# Design review of a nanobody against a TIGR02450 family Trp-rich protein

The target was a bacterial TIGR02450 family Trp-rich protein.

Target sequence: MNTFSTDTLLFSKWTKESRHELTERFYLVVACQRDAQGQLQQVVMQDINTLLEQEMDWHELEDPAHWHMGWN

Starting nanobody, numbered sequentially along the chain: ELQLVESGGGLVQAGGSLTVSCAASGRTSSIRGMGWSRQAPGKERELVAGIASDGDTAYADSVKGRFTISRDNAKNTLYLQMNSLKPEDTAMYYCAAIGAELTSGGDPRGKLYWGQGTQVTVSG

Structure prediction before any mutation:
Amino acid sequence: MNTFSTDTLLFSKWTKESRHELTERFYLVVACQRDAQGQLQQVVMQDINTLLEQEMDWHELEDPAHWHMGWN
Amino acid sequence: ELQLVESGGGLVQAGGSLTVSCAASGRTSSIRGMGWSRQAPGKERELVAGIASDGDTAYADSVKGRFTISRDNAKNTLYLQMNSLKPEDTAMYYCAAIGAELTSGGDPRGKLYWGQGTQVTVSG
């Protein structure tokens, strides 16, 4: 599993792994969405390839089959 | 808040080189990342290159080895050095930036800003 602190996610760099794509896709975390108790729920990922935002469950970043930290 | 102005586009022969620039003004200390995208007629806008605030870079496969992104933090200016230009590189080139800001609720977030673009035409 990827190891990181949820307190340092904002503006962190990520790469999405894909077994079917020839080109890596690069992302920046642009928002962290928390519940009323302050627990992180979702992150907003800025896809720098398409410039579209997507919301996703923060736990998805723990899966190294789909994500790795950094743009390299 | 942030304003981005591109310059340096023009007509160049295939195999030639060109540098485009993007001057940032306003709340430039908020910038967390910058990049270049491009759009050719009839095509979707695509990433060319990005640079994070820590200096890490990312490039589209189509430009790796030919283009170099850099940033002069003292001048708040983003550069794209384009070498070995091809007719397929003909496009409007846009500067983009992610600026840190606070929502009305006080939560930090990143916001995407765009320039107006500069035209690069490669004849050959």
């Amino acid at each position: 599993m990827n190891t990181f602190s949820t307190d340092t996610l904002l503006f962190s760099k990520w790469t999405k792994e894909s077994r079917h794509e020839l080109t890596e896709r690069f992302y920046l975390v642009v928002a962290c969405q928390r519940d009323a108790q302050g627990q992180l729920q979702q992150v907003v990922m800025q896809d720098i390839n398409t410039l579209l935002e997507q919301e996703m469950d923060w736990h998805e970043l723990e899966d190294p089959a789909h994500w790795h930290m950094g743009w390299n | 808040e942030l304003q981005l102005v591109e310059s340096g586009g023009g007509l160049v022969q295939a195999g030639g080189s060109l540098t485009v620039s993007c001057a940032a003004s306003g709340r430039t200390s908020s910038i967390r990342g910058m990049g270049w995208s491009r759009q050719a007629p009839g095509k979707e806008r695509e990433l060319v290159a990005g640079i994070a605030s820590d200096g890490d870079t990312a490039y589209a496969d189509s430009v790796k080895g030919r283009f170099t992104i850099s940033r002069d933090n003292a001048k708040n200016t983003l550069y794209l050095q384009m070498n070995s230009l091809k007719p397929e590189d003909t496009a409007m080139y846009y500067c983009a930036a992610i600026g840190a800001e606070l929502t009305s609720g006080g939560d930090p977030r990143g916001k995407l800003y765009w320039g107006q673009g500069t035209q690069v035409t490669v004849s050959g």

All structures and changes in binding described here were predicted, not measured.

## CDR1 and CDR2 at the target's aromatic residues

Round 1 made two changes in CDR2, D to K at position 56 and A to W at position 58. D56 had formed a salt bridge with target K13, and A58 had rested against target F26 and W71. Predicted binding deteriorated sharply versus the starting design, which remained the parent. The variant could not be placed reliably on the target. Repulsion between lysines or crowding by the tryptophan may have been responsible, but the round did not separate them.

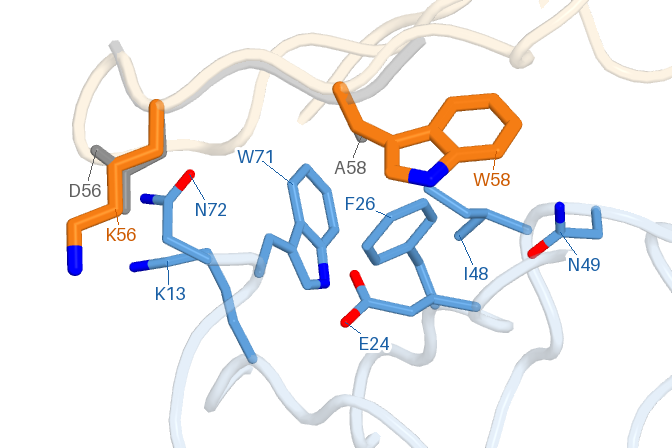
D to K at position 56 and A to W at position 58, laid onto the parent's pose, with old side chains gray, new ones orange and target residues, including K13, F26 and W71, blue. Here and below, any dashes link polar atoms that lie close in one sampled model; the text counts only contacts that most of the models share.

Round 2 changed R to I at position 32 in CDR1 and Y to F at position 59 in CDR2. R32 had lain against target F11, while Y59 had only grazed target F26. The predicted outcome was a gain of affinity, and the variant became the parent. I32 kept F11 and added target L28, while F59 stayed marginal. A better hydrophobic fit at 32 was a plausible reason, though neither change was tested alone.

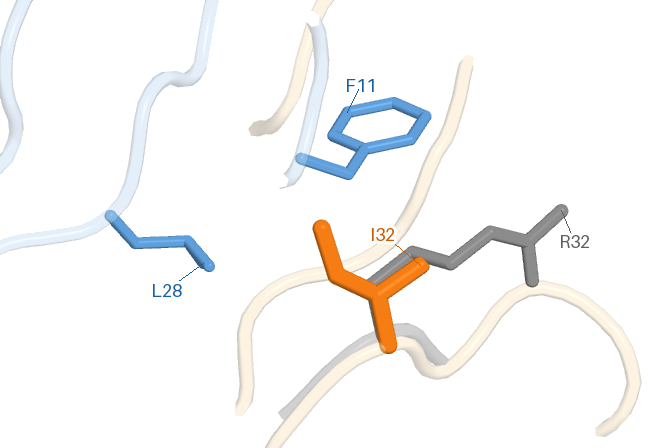
R to I at position 32, beside target F11 and L28.

Round 3 changed G to S at position 50 in CDR2, where the glycine had just brushed target W71. With serine, the binder was expected to rank below the parent. S50 made fuller contact with W71, but a hydroxyl pressed against that ring may have cost more in crowding or lost hydration than it returned.

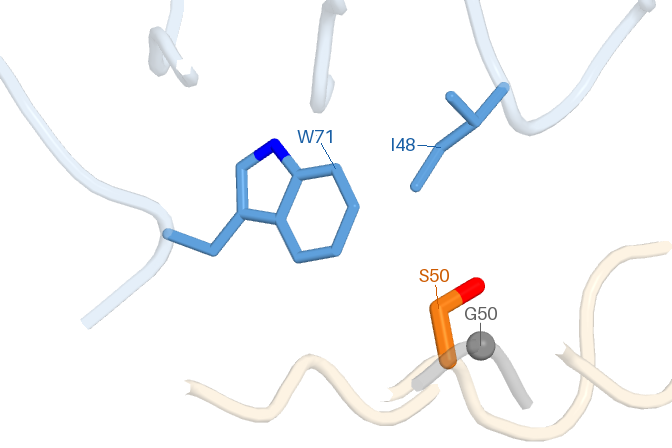
G to S at position 50, near target I48 and W71.

Round 4 changed the same glycine beside target W71, this time G to N at position 50. Modelled binding fell far below the parent's, and no dependable pose emerged. Together with the serine result, this suggested a tight space that grew less tolerant as the polar side chain lengthened.

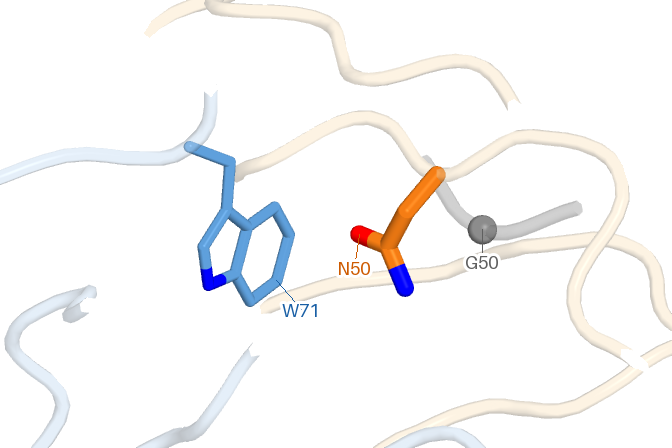
G to N at position 50, next to target W71.

## The CDR3 backbone and the hydrophobic surface

Round 5 changed G to L at position 110 in CDR3. The glycine's backbone had hydrogen-bonded to the backbone of target V30. The prediction was a large loss of affinity, with no trustworthy arrangement of the complex. Backbone pairing draws two chains close together, probably too close here to admit a leucine.

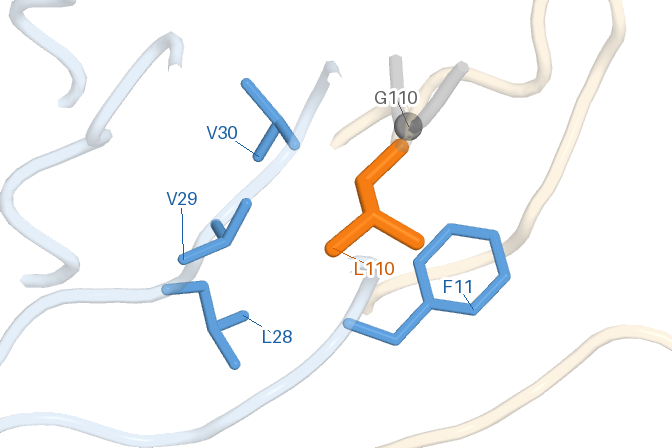
G to L at position 110, with target F11, L28, V29 and V30.

Round 6 changed A to L at position 58, where alanine had touched target F26 and W71. With leucine, the binder was predicted to rank above the parent, and the change was carried forward. L58 kept both aromatic partners and reached target I48. Filling this hydrophobic patch apparently outweighed the contacts lost elsewhere, those of binder L47 with target F26 and binder I98 with target Q46.

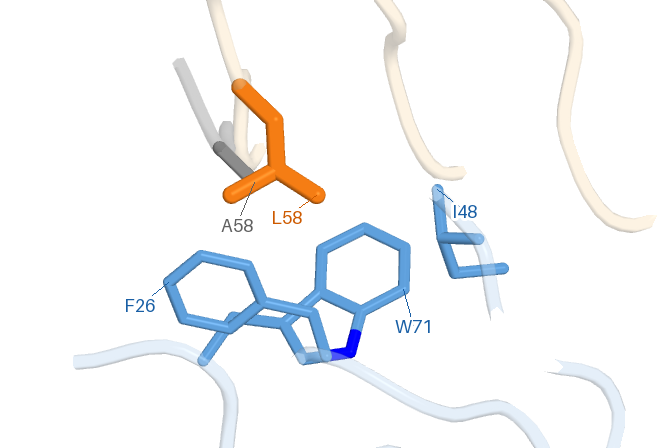
A to L at position 58, among target F26, I48 and W71.

Round 7 changed G to A at position 110, the backbone partner of target V30. Computed binding weakened versus the parent. A110 preserved the hydrogen bond and added packing against target F11 and V30, but binder I32 lost target L28. Even a methyl group seemed to disturb the neighboring fit, or the loop may have needed a backbone shape that favors glycine.

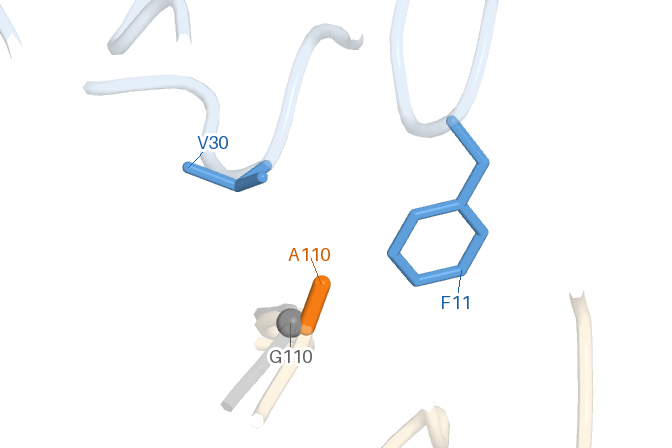
G to A at position 110, beside target F11 and V30.

Round 8 changed L to F at position 112 in CDR3, where leucine had leaned on target L51. A loss of affinity was predicted. F112 still met L51, and the binder's framework gained contacts: R45 with target L51, and hydrogen bonds from R45 and L47 to target N49. Binder I32, however, lost target L28. The larger ring may have shifted the nanobody into a poorer overall fit despite the added contacts.

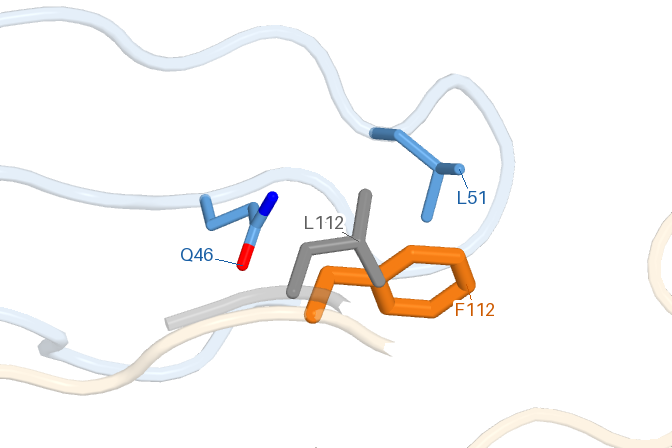
L to F at position 112, near target Q46 and L51.

Round 9 changed G to Y at position 33 in CDR1, where glycine had made no consistent contact with the target. With tyrosine, the binder was expected to outrank the parent, and it became the new one. Y33 settled against target I48 and W71, and binder I98 regained target Q46. The ring probably filled vacant space beside the hydrophobic patch already engaged by binder L58.

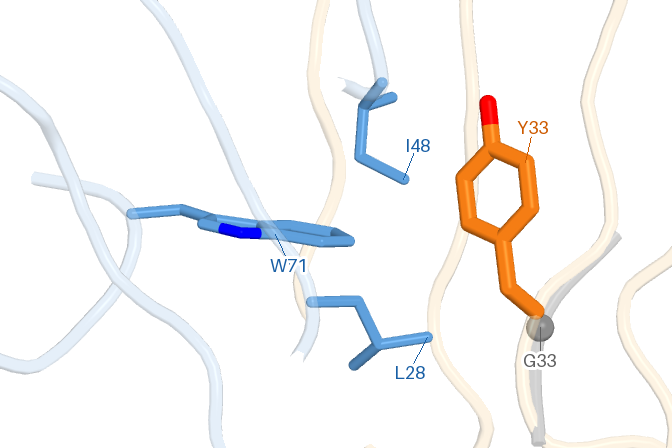
G to Y at position 33, with target L28, I48 and W71.

## The salt bridges

Round 10 changed D to V at position 56, whose aspartate had packed against target K13 and paired with its charge. Predicted binding held steady, and the parent was retained. V56 lost the salt bridge but lay against both K13 and target W71, so nonpolar contact may have compensated for the charge pair.

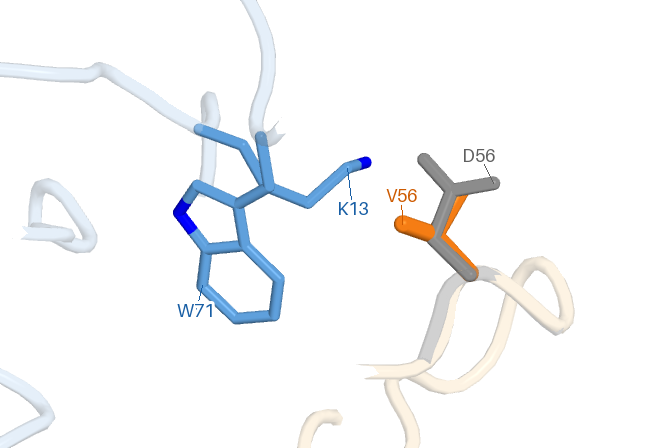
D to V at position 56, beside target K13 and W71.

Round 11 changed R to Y at position 109 in CDR3, where arginine had formed a salt bridge with target E53. The prediction showed essentially no change in affinity, and arginine stayed. Y109 only skimmed target F11, V30 and A31. The bridge therefore seemed to contribute little, as is common when water competes for both charges.

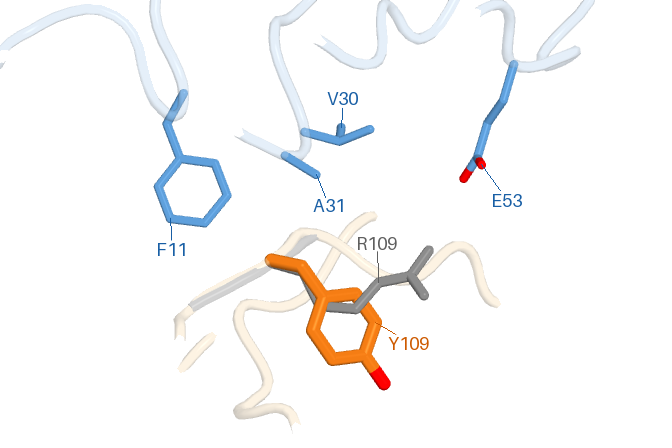
R to Y at position 109, with target F11, V30, A31 and E53.

## CDR3 and CDR1 along the target's strands

Round 12 changed I to N at position 98 in CDR3. The isoleucine had sat against target L28 and Q46. With asparagine, the binder was predicted to rank below the parent. N98 still contacted L28 and formed a hydrogen bond to Q46, which apparently did not repay the cost of placing a polar amide beside a leucine.

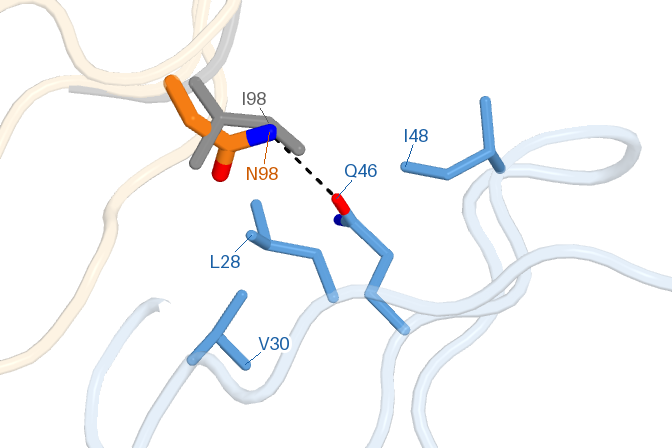
I to N at position 98, among target L28, V30, Q46 and I48.

Round 13 combined I to L at position 98 with L to I at position 112. I98 had contacted target L28 and Q46, and L112 had contacted target L51. Modelled binding deteriorated versus the parent. L98 kept L28 but traded Q46 for target V30, while I112 scarcely reached Q46 and L51. Target L28 also gained binder Y33 and lost binder I32. Both changes preserved size and hydrophobicity, so side-chain branching probably mattered, though either position could have been responsible.

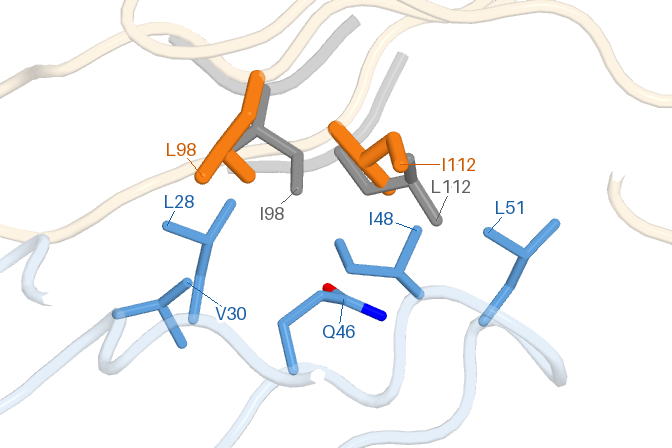
I to L at position 98 and L to I at position 112, with target L28, V30, Q46, I48 and L51.

Round 14 paired I to K at position 32 with L to A at position 112. I32 had spanned target F11 and L28, and L112 had met target L51. Predicted affinity was about unchanged, and neither change was kept. K32 held only F11, while A112 still reached L51. Unless the changes offset each other, neither the L28 contact from position 32 nor a full leucine at 112 appeared essential.

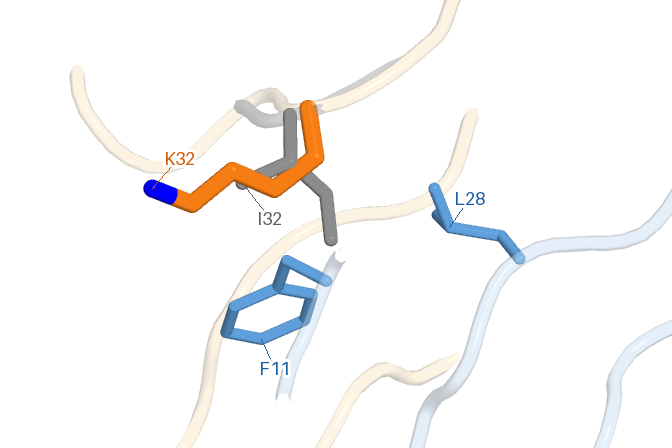
I to K at position 32, beside target F11 and L28.

Round 15 changed I to S at position 98, again replacing the side chain against target L28 and Q46. With serine, the binder was expected to trail the parent. S98 hydrogen-bonded to Q46 but no longer packed against L28. As with asparagine, a polar bond seemed a poor substitute for isoleucine's nonpolar bulk.

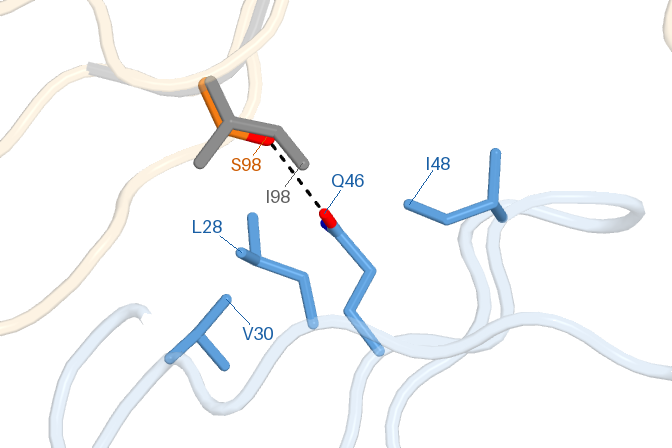
I to S at position 98, near target L28, V30, Q46 and I48.

Round 16 changed R to V at position 109, the salt-bridge partner of target E53. Computed binding stayed level with the parent, which was kept. V109 made only glancing contact with target F11, V30 and A31. That such different side chains as valine and tyrosine could stand in for arginine suggested a permissive position.

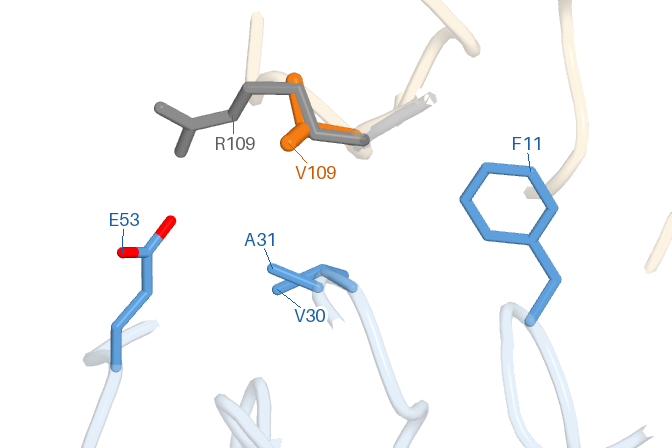
R to V at position 109, with target F11, V30, A31 and E53.

Round 17 changed A to M at position 100 in CDR3, where alanine had touched target F11. No appreciable change in affinity was predicted, and alanine stayed. M100 met the same ring and found no new partner, so its extra length probably added little buried surface.

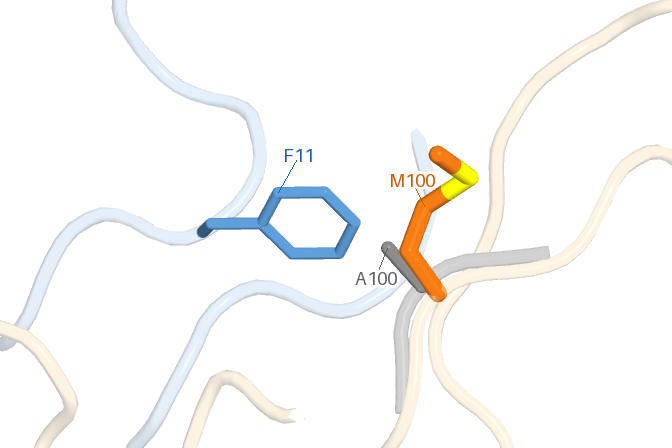
A to M at position 100, next to target F11.

## The whole interface

The best design came from round 9 and carried R to I at position 32, G to Y at 33, A to L at 58 and Y to F at 59. Its predicted binding was far better than the start's, and its interface was modelled with confidence.

Final sequence: ELQLVESGGGLVQAGGSLTVSCAASGRTSSIIYMGWSRQAPGKERELVAGIASDGDTLFADSVKGRFTISRDNAKNTLYLQMNSLKPEDTAMYYCAAIGAELTSGGDPRGKLYWGQGTQVTVSG

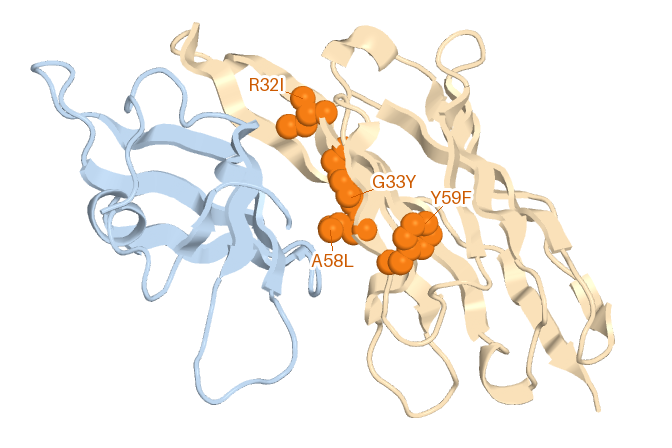
The final complex, with the target pale blue, the binder pale orange and side chains that differ from the start as orange spheres.

The predictions favored hydrophobic coverage of target F26, I48 and W71, supplied by an aromatic ring at binder position 33 and leucine at 58, each of which helped as a single change. They also favored isoleucine at 98, against target L28 and Q46, and glycine at 50 and 110, where the chains seemed to approach closely. Support for binder I32 against target F11 and L28 was less certain, because it arrived with F59 and was replaced without evident cost in another paired change.

Binder positions 56, 100 and 109 tolerated the single changes tried, and the salt bridges from 56 and 109 each looked dispensable. Binder D54 also bridged to target K13, and binder L47, A52, P108 and W114 supplied packing, but none of these was varied.

The predictions argued against adding side chains at 50 or 110, placing polar residues at 98 or putting phenylalanine at 112. They also disfavored K56 with W58, and L98 with I112. Overall, they rewarded filling open hydrophobic space while leaving the backbone pairing with target V30 undisturbed.